The target is a GntR family transcriptional regulator from Sphingobacteriaceae: MEFRDNKAIYLQIAEYVCEHILLEKWQADQKIPSVREMAVTLEVNPNTVMRTYELLQNKNIINNKRGIGFFVAEEAVANVKSYRKAQFMEDELPIVFRNIYLLNIDFEELQTRYNTFVKENF

The starting design is a 66-residue minibinder: RRLTQEEFDAHWDQFETYYFYAVGQGEGKLDDDWDEFVRAFKEFMAEYHPDYDAEDLEEFAREFFQ

Predicted complex (target, then binder):
């Protein structure tokens, strides 16, 4: 896995896990790799994966069955969507809004472009 | 007795589930204190798999965090 320099590695691993859940590559109640297995696969320090799994467990995206392993939580899809929406609104949207303001971009044009984008990609 | 890599991997994976259960109960936290984490692993092994050499346990756990 290749990591970007402008975002903490443990958050990028969280995105990786969340994407697998949203794409239904990992389904509710499915066993996922251990911290050790994930660290080997992604070639990252196990502490980084531990931090990711703690975050995801705190968000009820994954859960732990003691003595058995880690699993996709039953309501993981909804919780991933909530988590990703909050990140988008807080971290990405302000950057977009700054450019919209500075470049005098009309919201009507943005609406048209969004509608076209949806029609072409969904 | 002597710890193999395969035995470490299996026991560590089990230990992870107990450690994260405790973290979820607010009884621990993940940080840079690997001495505490190694100690917790050794205590887990002493309770559930007591036949292994303590020096081997520590060596494998320390290498895991490098």
């Amino acid at each position: 896995m290749e990591f970007r320099d402008n975002k903490a590695i443990y958050l990028q691993i969280a995105e990786y896990v969340c994407e697998h859940i949203l794409l239904e590559k990992w389904q509710a109640d499915q066993k996922i790799p251990s911290v050790r297995e994930m660290a080997v696969t992604l070639e990252v320090n196990p502490n980084t994966v531990m931090r990711t799994y703690e975050l995801l467990q705190n968000k009820n995206i994954i859960n732990n069955k003691r003595g058995i392993g880690f699993f996709v939580a039953e309501e993981a899809v909804a919780n991933v969507k909530s988590y990703r929406k909050a990140q988008f609104m807080e971290d990405e949207l302000p950057i977009v809004f700054r450019n919209i303001y500075l470049l005098n971009i009309d919201f009507e044009e943005l609406q048209t472009r969004y509608n076209t984008f949806v029609k072409e990609n969904f | 007795r002597r710890l193999t890599q395969e035995e470490f991997d299996a026991h560590w994976d089990q230990f992870e589930t107990y450690y994260f259960y405790a973290v979820g109960q607010g009884e621990g936290k993940l940080d840079d204190d690997w001495d505490e984490f190694v100690r917790a692993f050794k205590e887990f092994m002493a309770e559930y798999h007591p036949d292994y050499d303590a020096e081997d346990l520590e060596e494998f756990a320390r290498e895991f965090f490098q």

The site on the target combines helical residues, including Val35, Arg36, Asn47, Met50, Tyr53 and Glu54, with the strands and loop running from Asn64 to Phe70. Helix 1 of the binder supplies most of the contacts, joined by Leu30 in a loop, Phe37 in helix 2, and Phe64 and Phe65 in helix 3. All structures and outcomes here come from computational predictions of the interface, not from measurement. Each variant is made from, and compared with, the working design, meaning the best sequence up to that point.

For F65L, the prediction is essentially unchanged binding. The binder's Phe65 rests against target Asn47 and Met50. The smaller leucine cannot be placed reliably, but the result suggests that the aromatic ring is dispensable. The starting sequence remains the working design.

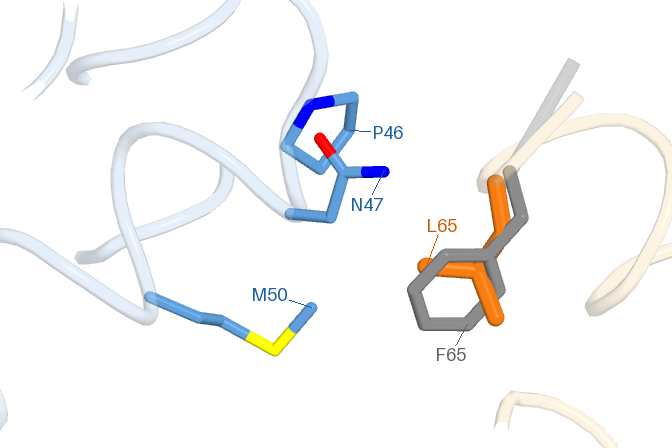
F65L is shown near target Pro46, Asn47 and Met50, with the old side chain gray, the new one orange and target residues blue. Here and below, any dashes link polar atoms that lie close in one sampled model; the text follows the consensus of the predictions, so the two can differ.

Following F20E, predicted binding is reduced. Phe20, in binder helix 1, lies against target Val35, Met50, Tyr53, Glu54 and Phe70. The glutamate's position is uncertain, but a carboxylate probably suits this largely nonpolar patch poorly, especially beside an acidic residue.

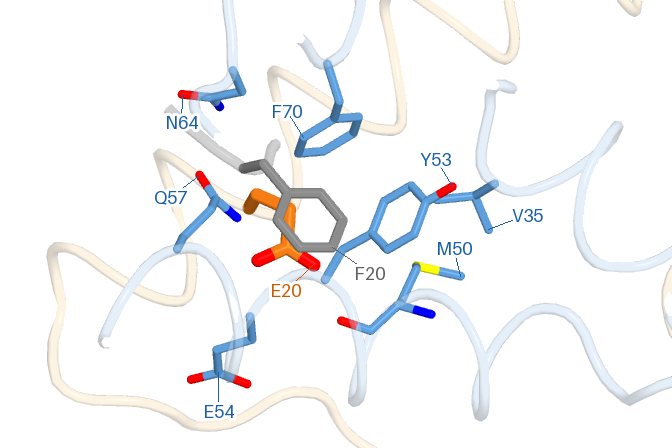
F20E is shown with target Val35, Met50, Tyr53, Glu54 and Phe70.

Should the binder carry Y18W, R39A and F64L, its affinity is expected to fall. Binder Tyr18 meets target Arg66 and Gly67, Phe64 covers target Arg36 and Pro46, and Arg39 in helix 2 has no consistent partner. The variant yields no dependable structure, and the loss cannot be assigned to any one mutation.

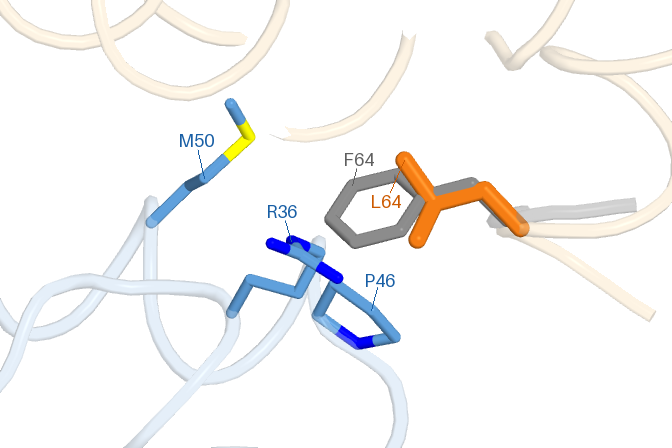
F64L is shown with target Arg36, Pro46 and Met50.

Modelled with the target, the variant combining D13A, E16L and Y18Q appears to be a weaker binder. Binder Asp13 hydrogen-bonds to target Ser34 and forms a salt bridge with Arg36, while binder Glu16 hydrogen-bonds to the target backbone at Val35 and Arg36. Alanine and leucine side chains cannot make these bonds. That is a plausible cost, although the new geometry is unresolved and the binder also loses Tyr18.

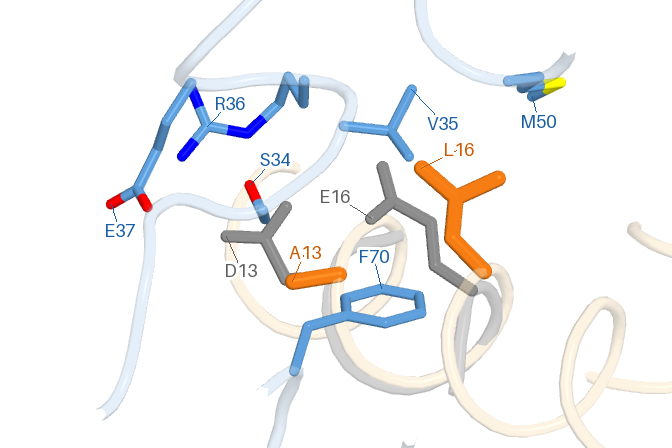
E16L and D13A are laid onto the earlier design's pose, near target Ser34, Val35, Arg36 and Glu37.

With Y18A in place, the binder is predicted to underperform the working design. No reliable arrangement emerges, but a methyl group presumably cannot replace the tyrosine ring against the target loop at Arg66 and Gly67.

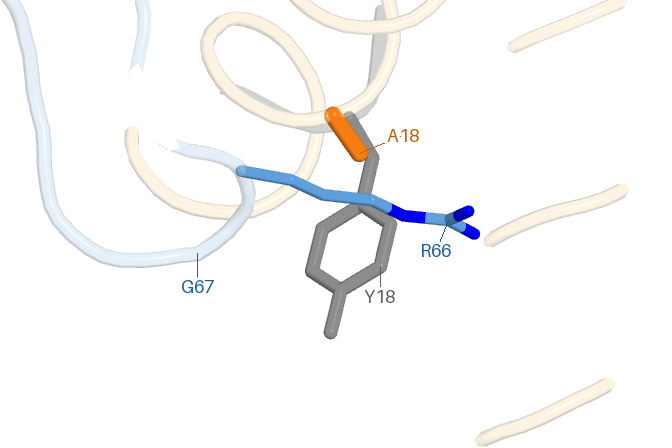
Y18A is shown with target Arg66 and Gly67.

Carrying Y18F, the binder forms a weaker computed interaction than the working design. Phenylalanine keeps the ring and lacks only the hydroxyl, which implies that this group matters. The contacts do not show why: binder Tyr18 has no modelled hydrogen bond to the target, and the phenylalanine's placement is uncertain.

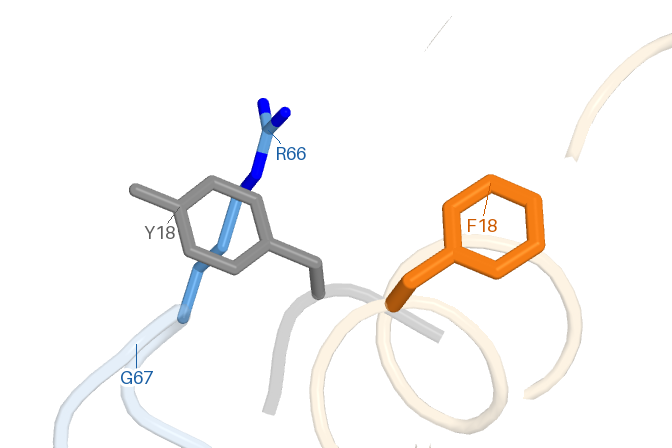
Y18F is shown with target Arg66 and Gly67.

For V23I, D31S and F65L together, the prediction is enhanced binding. In the binder, Ile23 grazes target Glu54 as valine did, and loop residue 31 has no steady partner before or after. Leu65 trades the phenylalanine's packing for light contact with target Asn45 and Met50. The backbone of binder Leu30 also gains a hydrogen bond to target Glu54, which may contribute. All three mutations enter the working design.

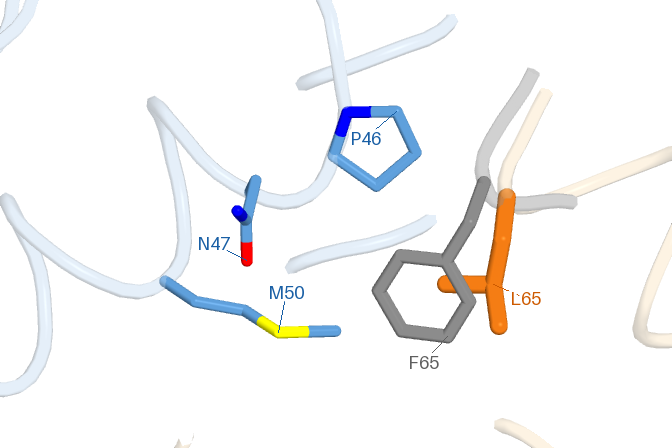
F65L is shown with target Pro46, Asn47 and Met50.

Following the reversion I23V, predicted binding is reduced. This isolates binder Ile23 as a contributor to the preceding gain. Both side chains only brush target Glu54, so direct contacts do not explain the value of the extra carbon.

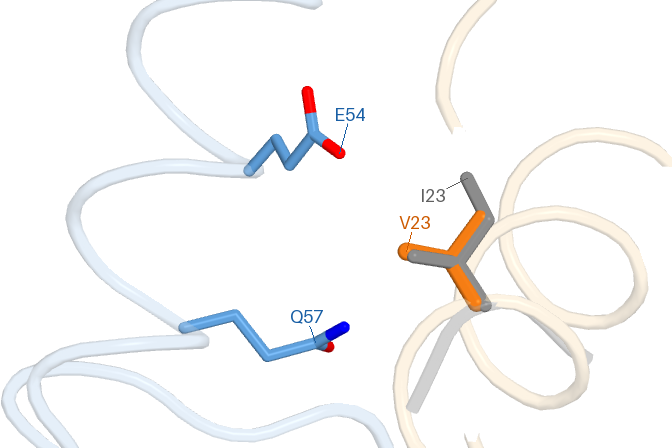
I23V is shown with target Glu54 and Gln57.

Should the binder carry Y18W alone, its affinity is expected to drop. Tryptophan still leans on target Arg66 but no longer on Gly67. Packing is also lost between binder Asp13 and target Ser34, and between binder Phe20 and target Val35, suggesting that the larger ring disturbs the seating of helix 1.

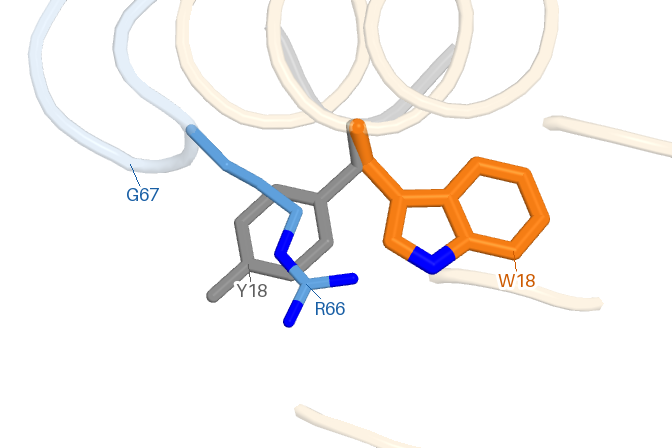
Y18W is shown with target Arg66 and Gly67.

The F37I variant, modelled in the complex, appears to be a stronger binder. Phe37 in binder helix 2 presses on target Met50, whereas isoleucine only skims Met50 and Asn47. A smaller side chain may let the surfaces settle together more easily, though no added bond accounts for the gain. F37I is carried forward.

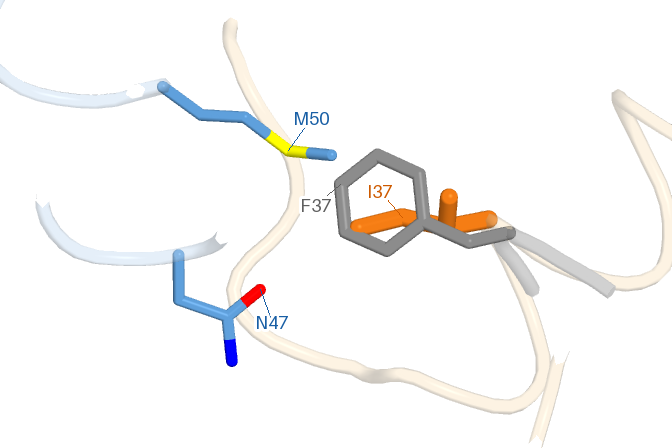
F37I is shown with target Asn47 and Met50.

With D13I, Y18N and F20Y in place, the binder is predicted to fall far short of the working design. The mutations remove the charge paired with target Arg36, take the ring away from target Arg66 and add a hydroxyl to the ring facing the nonpolar patch. Any of these could be costly, and the variant has no trustworthy structure.

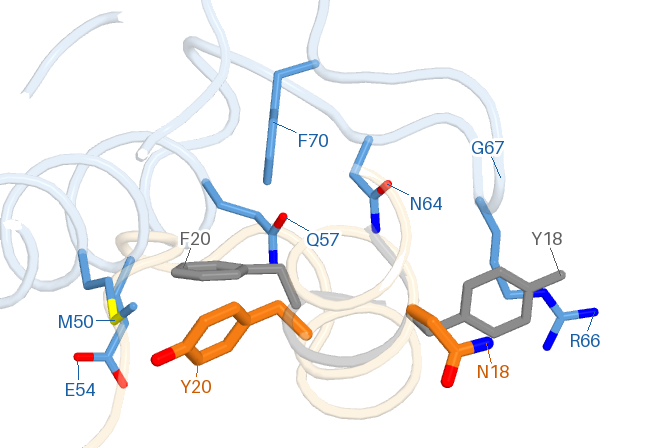
F20Y and Y18N are laid onto the earlier design's pose, near target Met50, Glu54, Arg66 and Phe70.

Carrying G24R, the binder forms a computed interaction that roughly matches that of the working design. Gly24 in helix 1 scarcely reaches target Gln57, while arginine lies along it and hydrogen-bonds to its backbone and to target Asn60. Backbone hydrogen bonds from binder Leu30 to target Glu54 and from binder Gln66 to target Asn45 disappear, perhaps cancelling the benefit. The mutation is not kept.

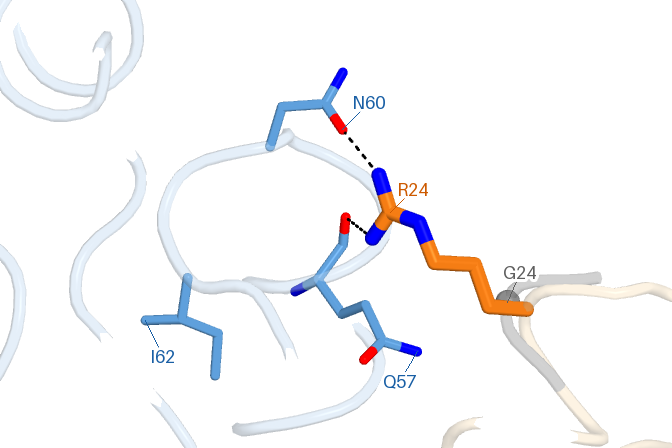
G24R is shown with target Gln57, Asn60 and Ile62.

For Q66I, the prediction is little effect on binding. The binder's last residue gives up its backbone hydrogen bond to target Asn45 for a glancing contact, while the backbone of binder Leu65 gains one to target Asn47. Binder Tyr19 also replaces Trp12 against target Met50. These exchanges seem to balance, and the working design retains Gln66.

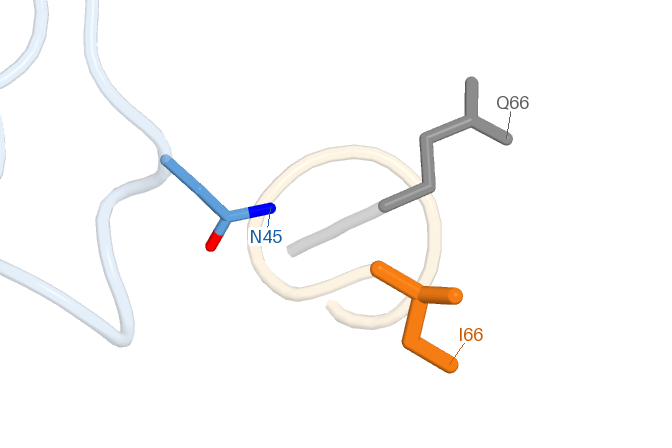
Q66I is shown with target Asn45.

Following Q14H, Y18E and L30Y, predicted binding is reduced. Binder His14 stays at the fringe of target Gly67, Glu18 replaces ring packing with a salt bridge to target Arg66, and Tyr30 keeps leucine's contacts while bonding to the backbone of target Asn47. Binder Glu16 and Tyr19 gain packing, but Trp12 and Trp34 lose theirs, and Thr17 loses its backbone hydrogen bond to target Asn64. Added polar bonds thus need not improve the interface as a whole.

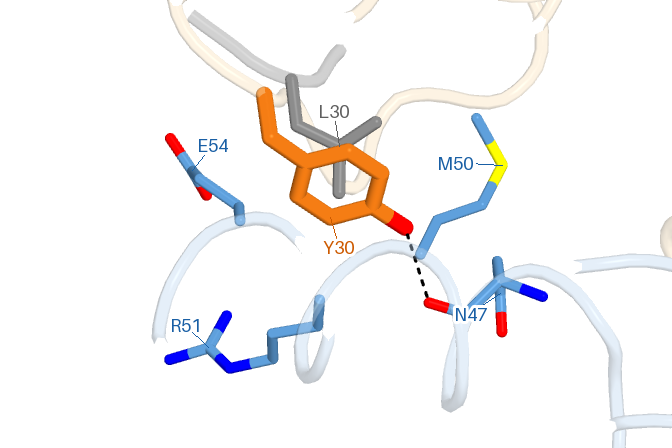
L30Y is shown with target Asn47, Met50, Arg51 and Glu54.

Should the binder carry Q14R, E16D and F64M, its affinity is expected to fall sharply. The new side chains cannot be located with confidence. Aspartate may be too short to reach the target backbone at Val35 and Arg36, and methionine lacks the flat ring that covered target Arg36 and Pro46. A cost from the positive charge at binder position 14 is also possible.

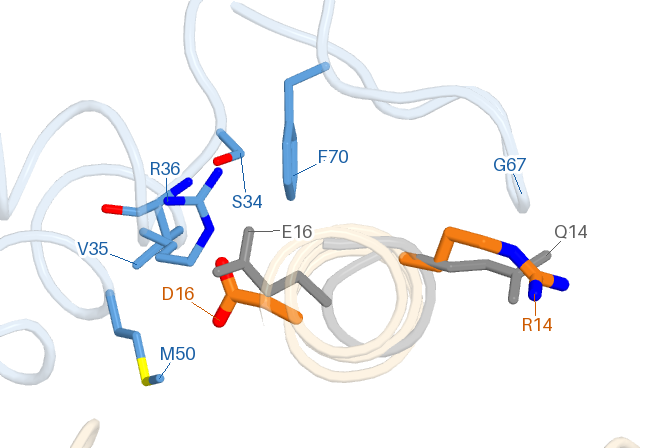
E16D and Q14R are laid onto the earlier design's pose, near target Ser34, Val35, Arg36 and Gly67.

Modelled with the target, the T17S, F20M and E47Q variant seems no different as a binder. Ser17 adds hydrogen bonds to target Asn64 and the backbone of Lys65 and Ile68. Met20 preserves packing against target Met50, Tyr53, Glu54 and Phe70, but not Val35 or Gln57, and binder residue 47 stays out of steady contact. Polar gains may offset lost packing, and none of the mutations is kept.

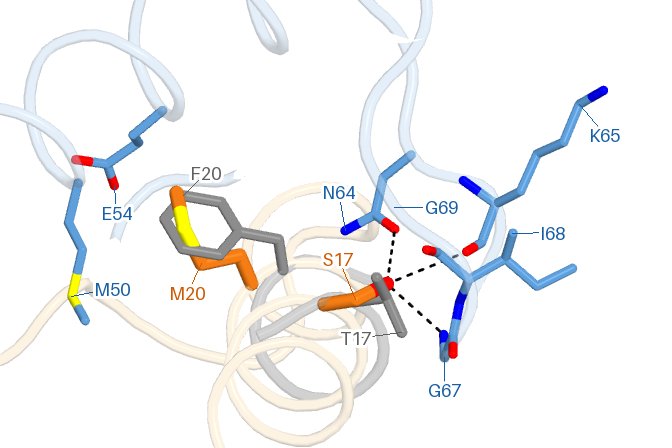
F20M and T17S are shown with target Met50, Glu54, Asn64, Lys65, Gly67 and Ile68.

With Q14S, E16Q and L30I in place, the binder is predicted to underperform the working design by a wide margin, and it shifts on the target. Gln16 leaves target Val35 and Arg36 for Met50, Ser14 engages target Arg66 and Gly67, and Ile30 meets target Asn47 and Met50 but not Arg51 or Glu54. Binder Asp13 loses its bonds to target Ser34 and Arg36. Neutralizing Glu16 may release an anchor, although its effect is not isolated.

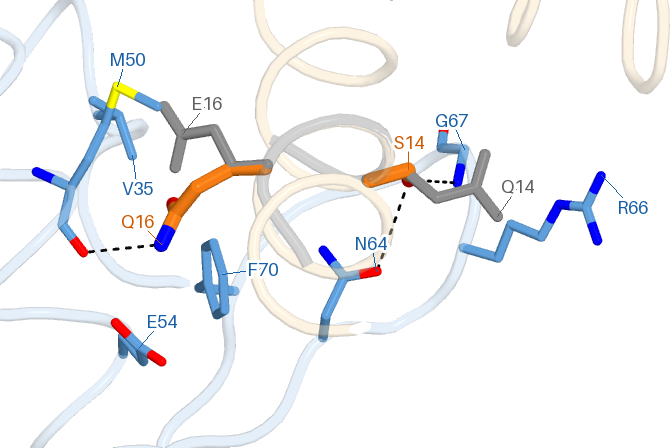
E16Q and Q14S are shown with the old binder laid onto the new pose, near target Val35, Met50, Arg66 and Gly67.

Carrying I23V, now alongside Ile37, the binder forms a far weaker computed interaction than the working design. Valine retains a faint contact with target Glu54 but not Gln57. Binder Leu30 also loses its packing against target Arg51 and its backbone hydrogen bond to Glu54. Ile23 may help position that loop, though the earlier reversion was unfavorable without these losses.

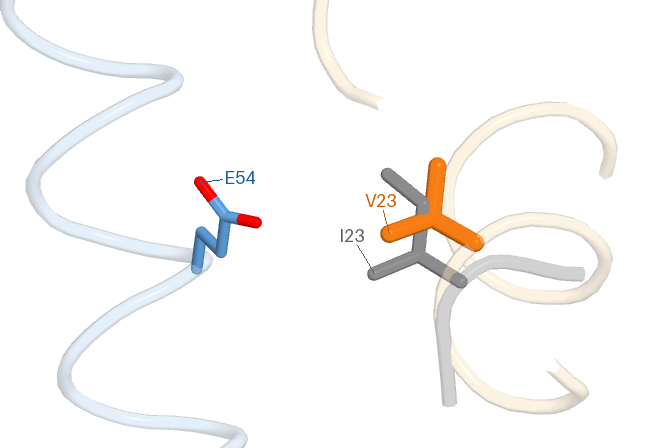
I23V is shown with target Glu54.

For W34N, the prediction is greatly enhanced binding. Trp34 in binder helix 2 rests against target Asn47, whereas asparagine hydrogen-bonds to it. A compact amide probably complements this polar residue better than a bulky indole. The gain comes despite loss of the backbone hydrogen bond from binder Leu30 to target Glu54, so that bond appears dispensable. W34N is kept.

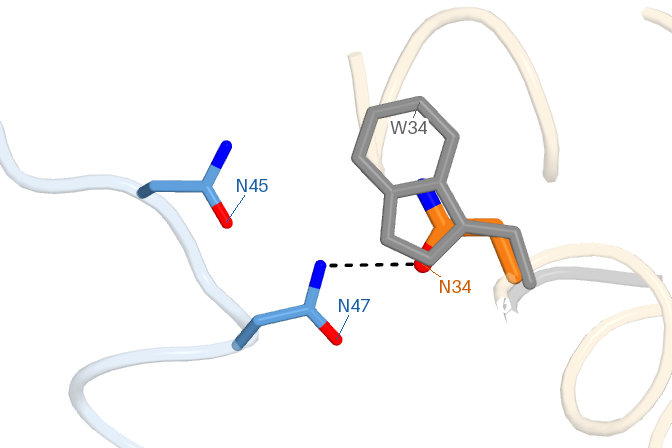
W34N is shown with target Asn45 and Asn47.

The best design overall carries V23I, D31S, W34N, F37I and F65L, has a confidently modelled interface, and is predicted to bind far better than the start: RRLTQEEFDAHWDQFETYYFYAIGQGEGKLSDDNDEIVRAFKEFMAEYHPDYDAEDLEEFAREFLQ

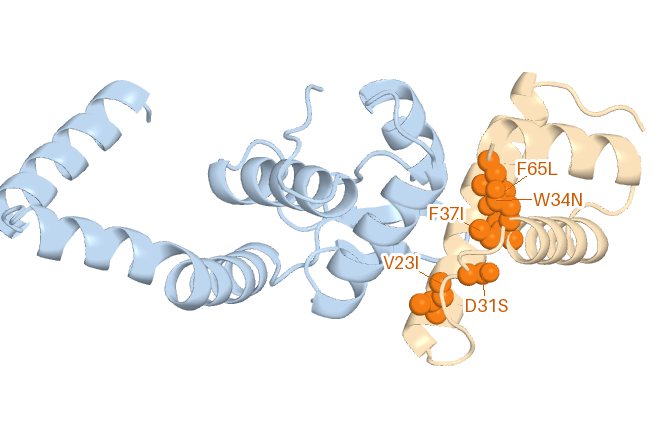
The final complex is shown with the target pale blue, the binder pale orange and side chains that differ from the start as orange spheres.

Against this target, the predictions favor an interface carried by binder helix 1. Acidic side chains at positions 9 and 13 pair with target Arg36, and Glu16 reaches the target backbone at Val35 and Arg36. Position 20 calls for a large nonpolar side chain against the patch around target Met50, with phenylalanine retained and methionine tolerated in one combination. Binder Thr17, Tyr18 and Tyr21 meet the target's Arg66 loop, and tyrosine is preferred at 18 over alanine, phenylalanine and tryptophan. Binder Leu30 and Phe64 supply further packing.

Around this core, the predictions favor isoleucine at binder positions 23 and 37, and a small hydrogen-bonding asparagine at 34 facing target Asn47. They disfavor glutamate at 20, valine at 23, and the original bulky aromatics at 34 and 37. They also argue against replacing Asp13, Glu16, Leu30 or Phe64, although that evidence comes only from variants with several mutations.